# Tuning a minibinder against a ParB-like partition protein

The target is a ParB-like partition protein from Clostridia. Its site is mostly helical, with exposed hydrophobic side chains bordered by charged ones.

Target sequence: MKPQRGLGRGLNALLSDEALNITAEGEATIKIVDINDIEPNFGQPRKKFSEEELQELSQSILEYGVIQPLIVREKNNKYEIVAGERRYRAARLAGLTELPIIIKLFSDQQTLEVALIENIQREDLNPMELACAYSLLMEHFDLTQEQVADKVGKSRTAVTNIMRLLKLTPYVQEKLREDAISYGHARAILAVKDIKLQKQLTDLVIEKQLSVREIEKYIQNLSSIKDKKKKDKEKELYNPFYREIQEDLQRVLGTRVAISKGAKKGKIEIEYYSDEELSRIIQIINANK

Starting binder, 63 residues: SAAEFPREIIAQSSATNDHVKNNDPDSPDAQAETRRMFRQLLYLQERRLLARRAEAEARRRRQ

A model of the two together, with the target as the first chain:
Amino acid sequence: MKPQRGLGRGLNALLSDEALNITAEGEATIKIVDINDIEPNFGQPRKKFSEEELQELSQSILEYGVIQPLIVREKNNKYEIVAGERRYRAARLAGLTELPIIIKLFSDQQTLEVALIENIQREDLNPMELACAYSLLMEHFDLTQEQVADKVGKSRTAVTNIMRLLKLTPYVQEKLREDAISYGHARAILAVKDIKLQKQLTDLVIEKQLSVREIEKYIQNLSSIKDKKKKDKEKELYNPFYREIQEDLQRVLGTRVAISKGAKKGKIEIEYYSDEELSRIIQIINANK
Amino acid sequence: SAAEFPREIIAQSSATNDHVKNNDPDSPDAQAETRRMFRQLLYLQERRLLARRAEAEARRRRQ
């Protein structure tokens, strides 16, 4: 697929192959246009941006370019900004001559915001799509998580928990997007910081068709096993002494004996499998009387 | 009912009335186009978030 006409190589590097494929299929058009063909939406509330925030964003644009296209509509052979006015102003301060745009039917930023909220509430979004939608609202419209929650009719906690899914590895996010795992599975996997383990747990859920409860228990047991391995490593330092005593007790009592040492006391555990066996063990213990 | 989503209904009548190609903002075609644009924006946002993650990971590897 050829890049769009008039593009510099730096701007083309910001577009993915998938975005170009969408353009080739005719569903979306990402265009690079002259910045002077873009006009601000005069109906927007005035003071949205501090000079300091614009200067910081301008410096970032100079270093990294504009990654996310402006959302515009066609008007009088020019493009009126629907969303992204902060990026437009910062890009103009940075001296950019061209910007990526997406042409939409919406008349202003508030109209786009309302339409996005409507679609979030109407569509049967998977949790990853929902997380991305909330992120989109926050970044394009400078909303906090609390403001997003208010607008979509959810608690701040619900919005925050959905957005945490963005911290999952791309592999786990894709499986959640495919509905191969559920939100509950993904939430449980978030507790695991090890990237390779996240993938293994995700594969395990899919392969064994584990319930949320089952994967939660499995993860909880992994924490216990890790702590047990640490304790067993410390016990191995003393293992010859306790092993000899344990073996001697097993020989005398004729059953399994386990010795464990705590910080302030130790335990001797004697397994018995019947009342008769318990009586025999007690008789052996009491033989010195 | 429509009363369950009063904000959406009010917003739909005012927010989606702009620039429907067949002059009916509530038509199935206009609603379908709005959903398609919404899906495109979600896709681009996902790509942006993944790109930031890749840049952050590359920065950590140099350190």
């Amino acid at each position: 697929m050829k890049p769009q006409r008039g593009l510099g190589r730096g701007l083309n590097a910001l577009l993915s192959d998938e975005a170009l494929n969408i353009t080739a299929e005719g569903e979306a058009t990402i265009k690079i246009v002259d910045i002077n063909d873009i006009e601000p939406n005069f109906g927007q509330p005035r003071k949205k941006f501090s000079e300091e925030e614009l200067q910081e964003l301008s410096q970032s644009i100079l270093e990294y370019g504009v990654i996310q296209p402006l959302i515009v509509r066609e008007k009088n052979n020019k493009y009126e900004i629907v969303a992204g006015e902060r990026r437009y102003r910062a890009a103009r301060l940075a001296g950019l001559t061209e910007l990526p745009i997406i042409i939409k039917l919406f008349s202003d930023q508030q109209t786009l915001e309302v339409a996005l909220i409507e679609n979030i509430q109407r569509e049967d979004l998977n949790p990853m799509e929902l997380a991305c939608a909330y992120s989109l609202l926050m970044e394009h419209f400078d909303l906090t998580q609390e403001q997003v929650a208010d607008k979509v009719g959810k608690s701040r906690t619900a919005v925050t928990n959905i957005m945490r899914l963005l911290k999952l590895t791309p592999y786990v996010q894709e499986k959640l997007r495919e509905d191969a795992i559920s939100y509950g599975h993904a939430r449980a996997i978030l507790a695991v910081k090890d990237i390779k383990l996240q993938k293994q747990l995700t594969d395990l859920v899919i392969e064994k068709q584990l319930s949320v409860r089952e994967i939660e228990k499995y993860i909880q047991n992994l924490s216990s096993i890790k702590d047990k391995k640490k304790k067993d490593k410390e016990k191995e330092l003393y293992n010859p002494f306790y092993r000899e005593i344990q073996e001697d007790l097993q020989r005398v009592l004729g059953t399994r004996v386990a010795i464990s040492k705590g910080a302030k006391k130790g335990k001797i555990e004697i397994e018995y499998y019947s009342d008769e066996e318990l009586s025999r063990i007690i008789q052996i213990i009491n033989a010195n009387k | 009912s429509a009363a369950e989503f009063p904000r959406e209904i009010i917003a739909q009548s005012s927010a989606t009335n702009d620039h429907v190609k067949n002059n009916d903002p509530d038509s199935p075609d206009a609603q379908a186009e709005t959903r398609r644009m919404f899906r495109q924006l979600l896709y681009l946002q996902e790509r942006r978030l993944l790109a930031r993650r890749a840049e952050a990971e590359a920065r950590r590897r140099r350190q």

The binder has two helices and initially docks through helix 2. All structures and binding outcomes here are computed predictions, with no experiment behind them. Each mutant is built on the running best and compared with it.

## Along helix 2

Introduced into this binder, E33R+R53I is a predicted setback for binding. Binder Glu33 originally touches target Leu105, while binder Arg53 hydrogen-bonds to the target backbone from Leu166 to Leu168. The mutant has no reliable docking. Isoleucine's side chain cannot supply those bonds, though either mutation could be responsible.

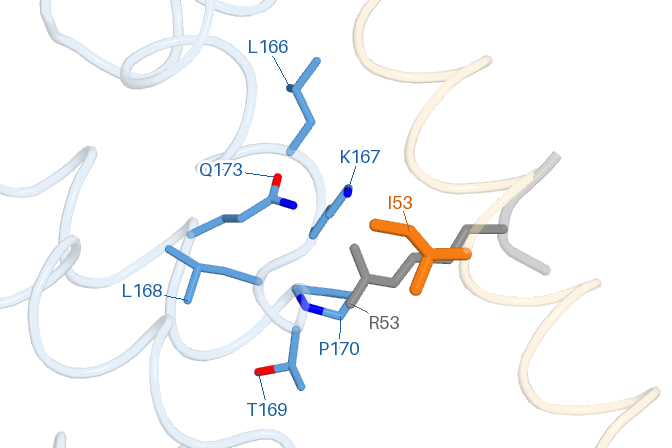
R53I near target Leu166 to Pro170, with the old side chain gray, the new one orange and target residues blue. Here and below, any dashes link polar atoms that lie close in one sampled model; a bond that most other predictions lack is treated as absent in the text.

Predicted affinity after T34F+F38L is reduced. Binder Thr34 rests against target Phe106, and binder Phe38 sits among target Leu116, Asn119, Ile120, Glu123 and Leu125. The mutant's placement is uncertain. Leucine may underfill that patch, or the new ring at 34 may crowd its neighbor.

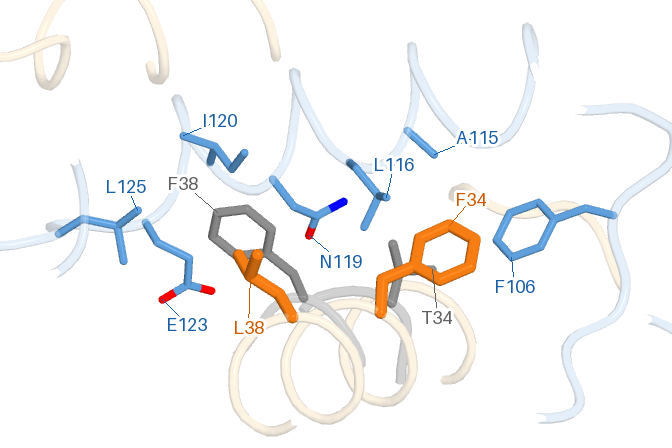
T34F+F38L beside target Phe106, Leu116, Ile120 and Leu125.

## Helix 1 and the middle of helix 2

Introducing P6E increases modelled affinity, and this mutant becomes the running best. Neither side chain holds a steady target contact, but the binder shifts: its Thr16, Val20 and Lys21 meet target Leu112, Ala115 and Thr111, respectively, while some helix 2 contacts go. Removing proline may regularize helix 1, an indirect effect.

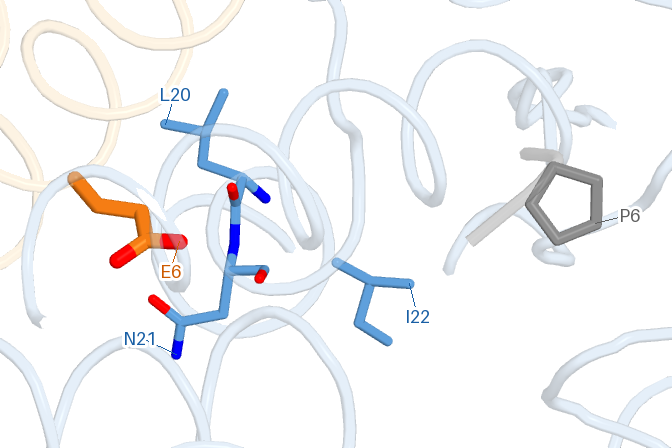
P6E near target Leu20, Asn21 and Ile22, with the old binder overlaid on the new pose.

For Q45Y, we'd expect weaker binding than the running best's. Binder Gln45 lies against target Cys132 and Leu136 and hydrogen-bonds to Ser135. In a shifted pose, tyrosine touches Ser135 and Leu136 but bonds to target Glu139 instead. The ring may be too bulky to reproduce glutamine's fit.

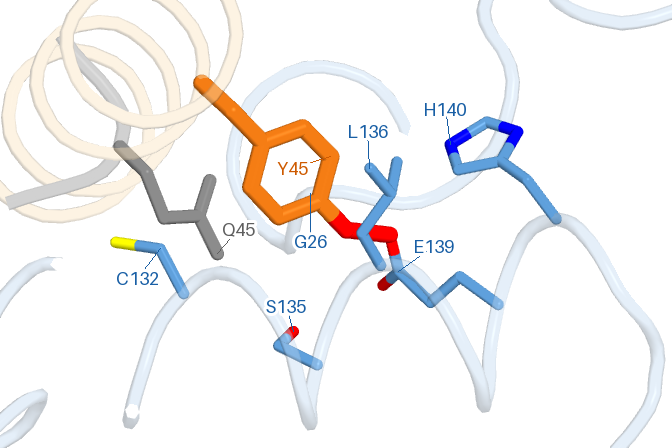
Q45Y among target Cys132, Ser135, Leu136 and Glu139.

Introducing I10M+L50H is predicted to lower binding sharply. Binder position 10 has no stable contact before or after. Binder His50 keeps leucine's contact with target Pro170 and adds a hydrogen bond to Gln173, yet the helix 1 contacts gained with P6E disappear. That loss may outweigh the new bond, but neither mutation is isolated.

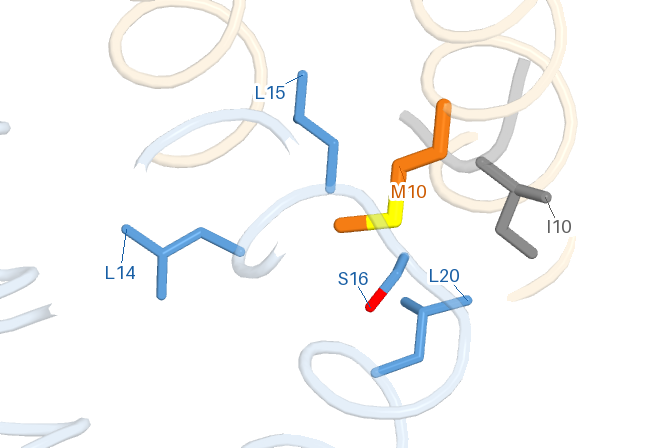
I10M near target Leu14, Leu15 and Leu20, with the old binder overlaid on the new pose.

In this binder, Q45M is a setback for computed binding. Methionine keeps target Leu136 but loses Cys132 and the Ser135 hydrogen bond, and helix 1 rearranges its contacts. Tyrosine gives up the same Cys132 packing and Ser135 bond, suggesting that glutamine's size and amide both suit this spot.

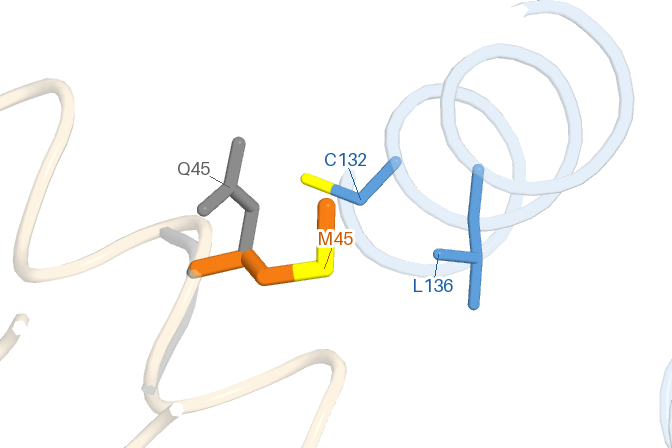
Q45M beside target Cys132 and Leu136, with the old binder overlaid on the new pose.

## The hydrophobic patch and its acidic rim

Predicted affinity after F38E is greatly reduced. In the running best, binder Phe38 presses against target Leu116 and Asn119; with glutamate, no convincing complex emerges. Burying a carboxylate on a greasy surface near target Glu123 is probably costly.

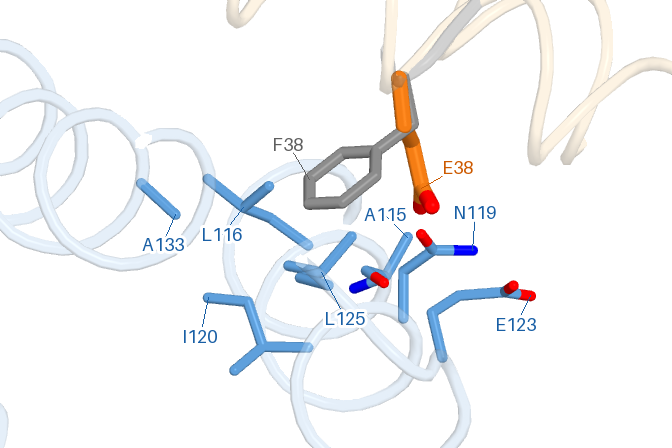
F38E overlaid on the earlier pose, among target Leu116, Asn119, Ile120 and Glu123.

Introducing N17S+R35V greatly decreases expected affinity. Binder Asn17 only grazes target Asp108, Thr111 and Leu112, while binder Arg35 leans on target Glu123. The mutant cannot be placed reliably. Valine lacks arginine's reach and charge, a plausible cause, although serine may contribute.

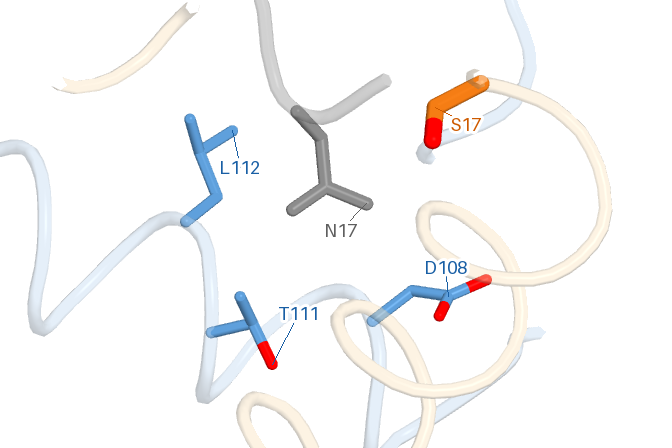
N17S overlaid on the earlier pose, beside target Asp108, Thr111 and Leu112.

For R39Y, we'd expect far weaker binding than the running best's. Binder Arg39 forms a salt bridge with target Glu129, and the tyrosine mutant has no well-defined docking. This acidic rim appears to need a positive partner.

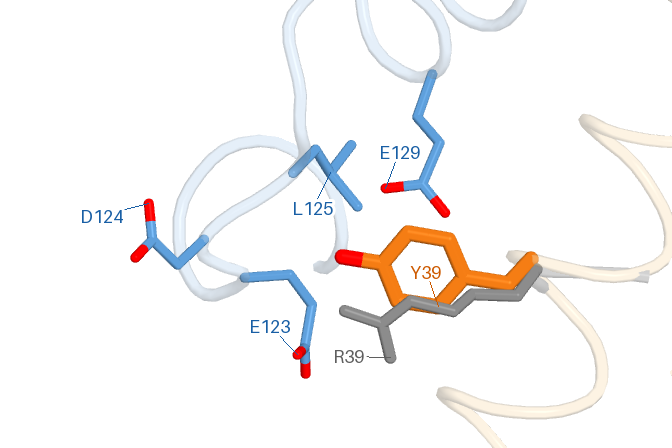
R39Y overlaid on the earlier pose, near target Glu123, Asp124 and Glu129.

## Polar positions on both helices

Introducing S14R is predicted to leave binding intact. Neither serine nor arginine engages the target steadily, and binder Lys21 loses its contact with target Thr111 at no evident cost. The mutation is not carried forward.

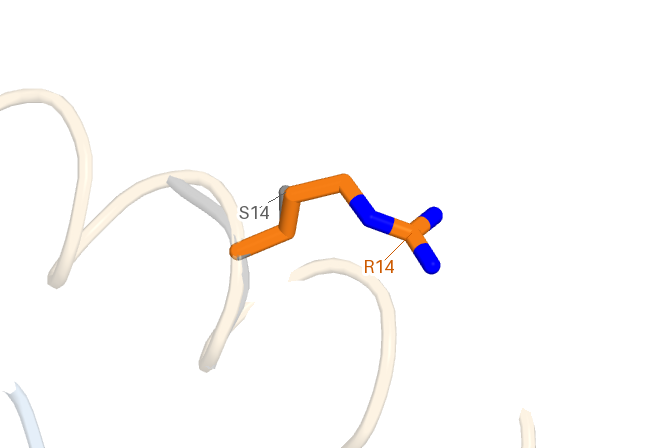
S14R with the old binder overlaid on the new pose and no target residue close enough to draw.

Introduced together, E6S+R48Q is a neutral change for modelled binding and is not kept. Binder position 6 still lacks a steady contact. Binder Arg48's salt bridge to target Glu139 gives way to a glutamine brushing target Gln68 and His140. The bridge may be dispensable, but the different pose and the second mutation cloud that reading.

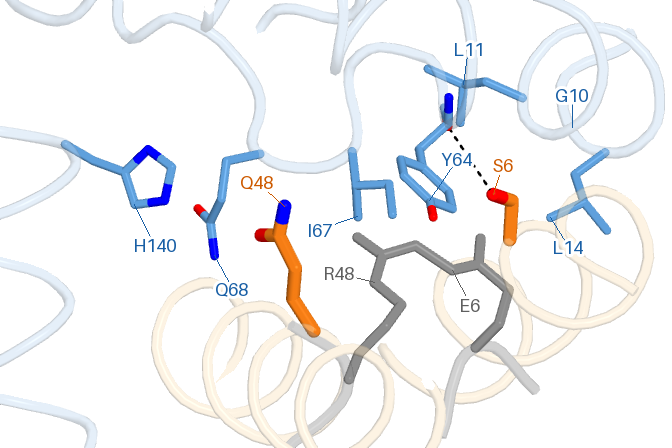
E6S+R48Q with target Ile67, Gln68 and His140, the old binder overlaid on the new pose.

Computed affinity after E46L is sharply reduced. Binder Glu46 lies against target Cys132 and forms a salt bridge with Arg177; with leucine, the docking becomes uncertain. Leucine presumably sacrifices the charge pair without offering enough in return.

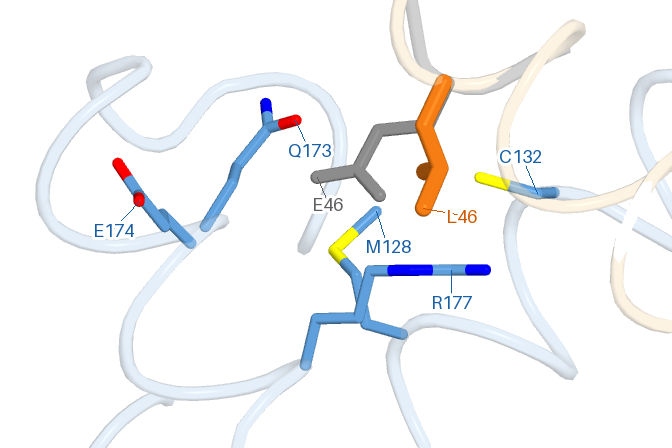
E46L overlaid on the earlier pose, near target Met128, Cys132 and Arg177.

Introducing N17L greatly increases predicted affinity, and it joins P6E in the running best. Where asparagine only skims target Asp108, Thr111 and Leu112, leucine settles against them. The pose shifts, bringing binder Phe38 onto target Ile120 and Glu123, and binder Leu42 onto target Leu125. A nonpolar side chain likely better matches Leu112 and the methyl group of Thr111.

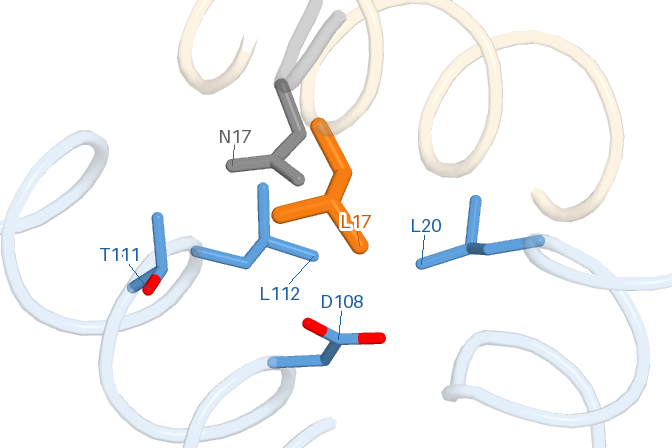
N17L beside target Asp108, Thr111 and Leu112.

For T16M+E46W, we'd expect stronger binding than the running best's, and both mutations are carried forward. Binder Met16 reaches target Ala115 and Leu116, whereas threonine touches Leu112. Binder Trp46 loses the salt bridge but spreads across target Met128, Cys132, Gln173, Glu174 and Arg177, hydrogen-bonding to Gln173. Its broad ring may repay the lost charge as leucine cannot, though the gain belongs to the pair.

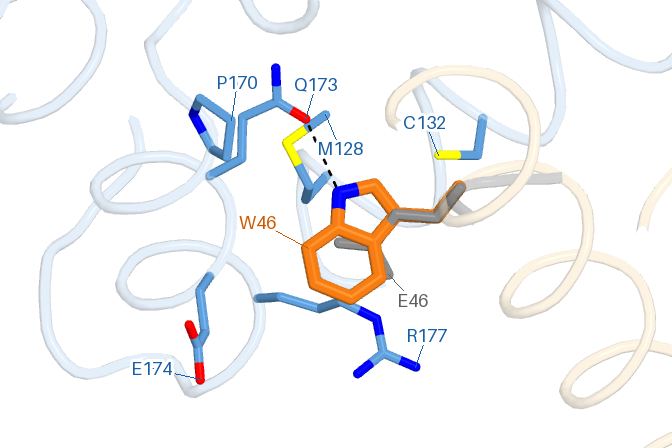
E46W among target Met128, Cys132, Gln173 and Arg177, with the old binder overlaid on the new pose.

## Aliphatic side chains and the connecting loop

Introducing I10A+V20A is expected to lower binding. By now binder Ile10 rests on target Gln68, and binder Val20 lightly touches target Leu7, Thr111 and Ala115. Neither alanine holds a contact, and binder Met16 loses Ala115. One or both larger side chains probably help seat helix 1.

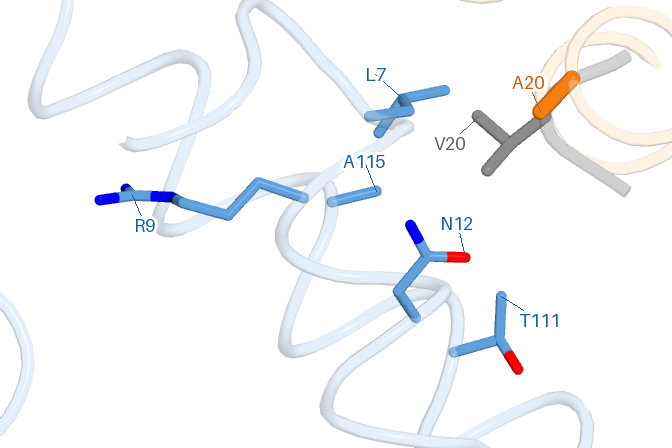
V20A near target Leu7, Thr111 and Ala115.

In this binder, P25K+L42V is a neutral change for predicted binding and is not kept. The binder loop loses Pro25's contact with target Gly8. Binder Val42 retains leucine's contacts with target Glu129 and Ala133 but no longer reaches Leu125, suggesting some latitude in size here.

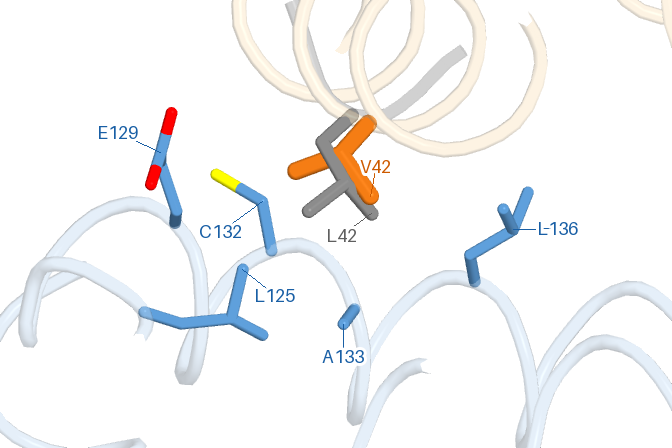
L42V beside target Leu125, Glu129 and Ala133.

## The whole interface

The overall best is P6E+T16M+N17L+E46W, predicted to bind far better than the start, with a confidently modelled interface.

Final sequence: SAAEFEREIIAQSSAMLDHVKNNDPDSPDAQAETRRMFRQLLYLQWRRLLARRAEAEARRRRQ

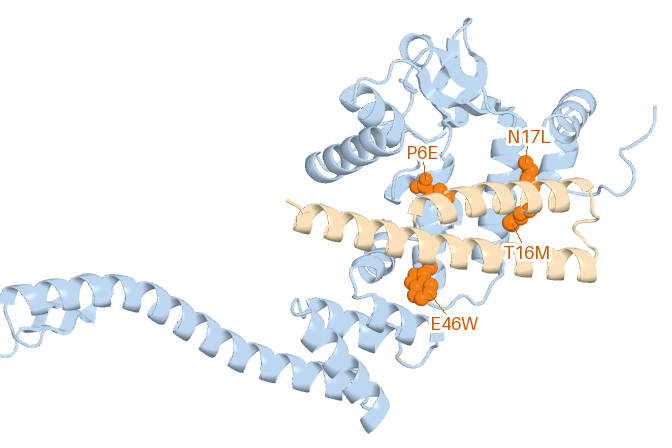
The final complex, with the target pale blue, the binder pale orange and side chains that differ from the start as orange spheres.

The predictions favor a binder that engages this target with both helices. On helix 1, the clearest preference is leucine at 17, against target Thr111 and Leu112. Binder Met16, Ile10 and Val20 have support only from paired mutations, and glutamate is preferred to proline at 6.

On helix 2, they favor phenylalanine at 38 on the patch around target Leu116, arginine at 39 facing target Glu123 and Glu129, and glutamine at 45 bonding to target Ser135. Binder position 46 appears to need either glutamate to pair with target Arg177 or, as seen alongside Met16, a tryptophan covering the surrounding surface.

They argue against an acid at binder position 38, tyrosine at 39, tyrosine or methionine at 45, leucine at 46, and trimming both 10 and 20 to alanine.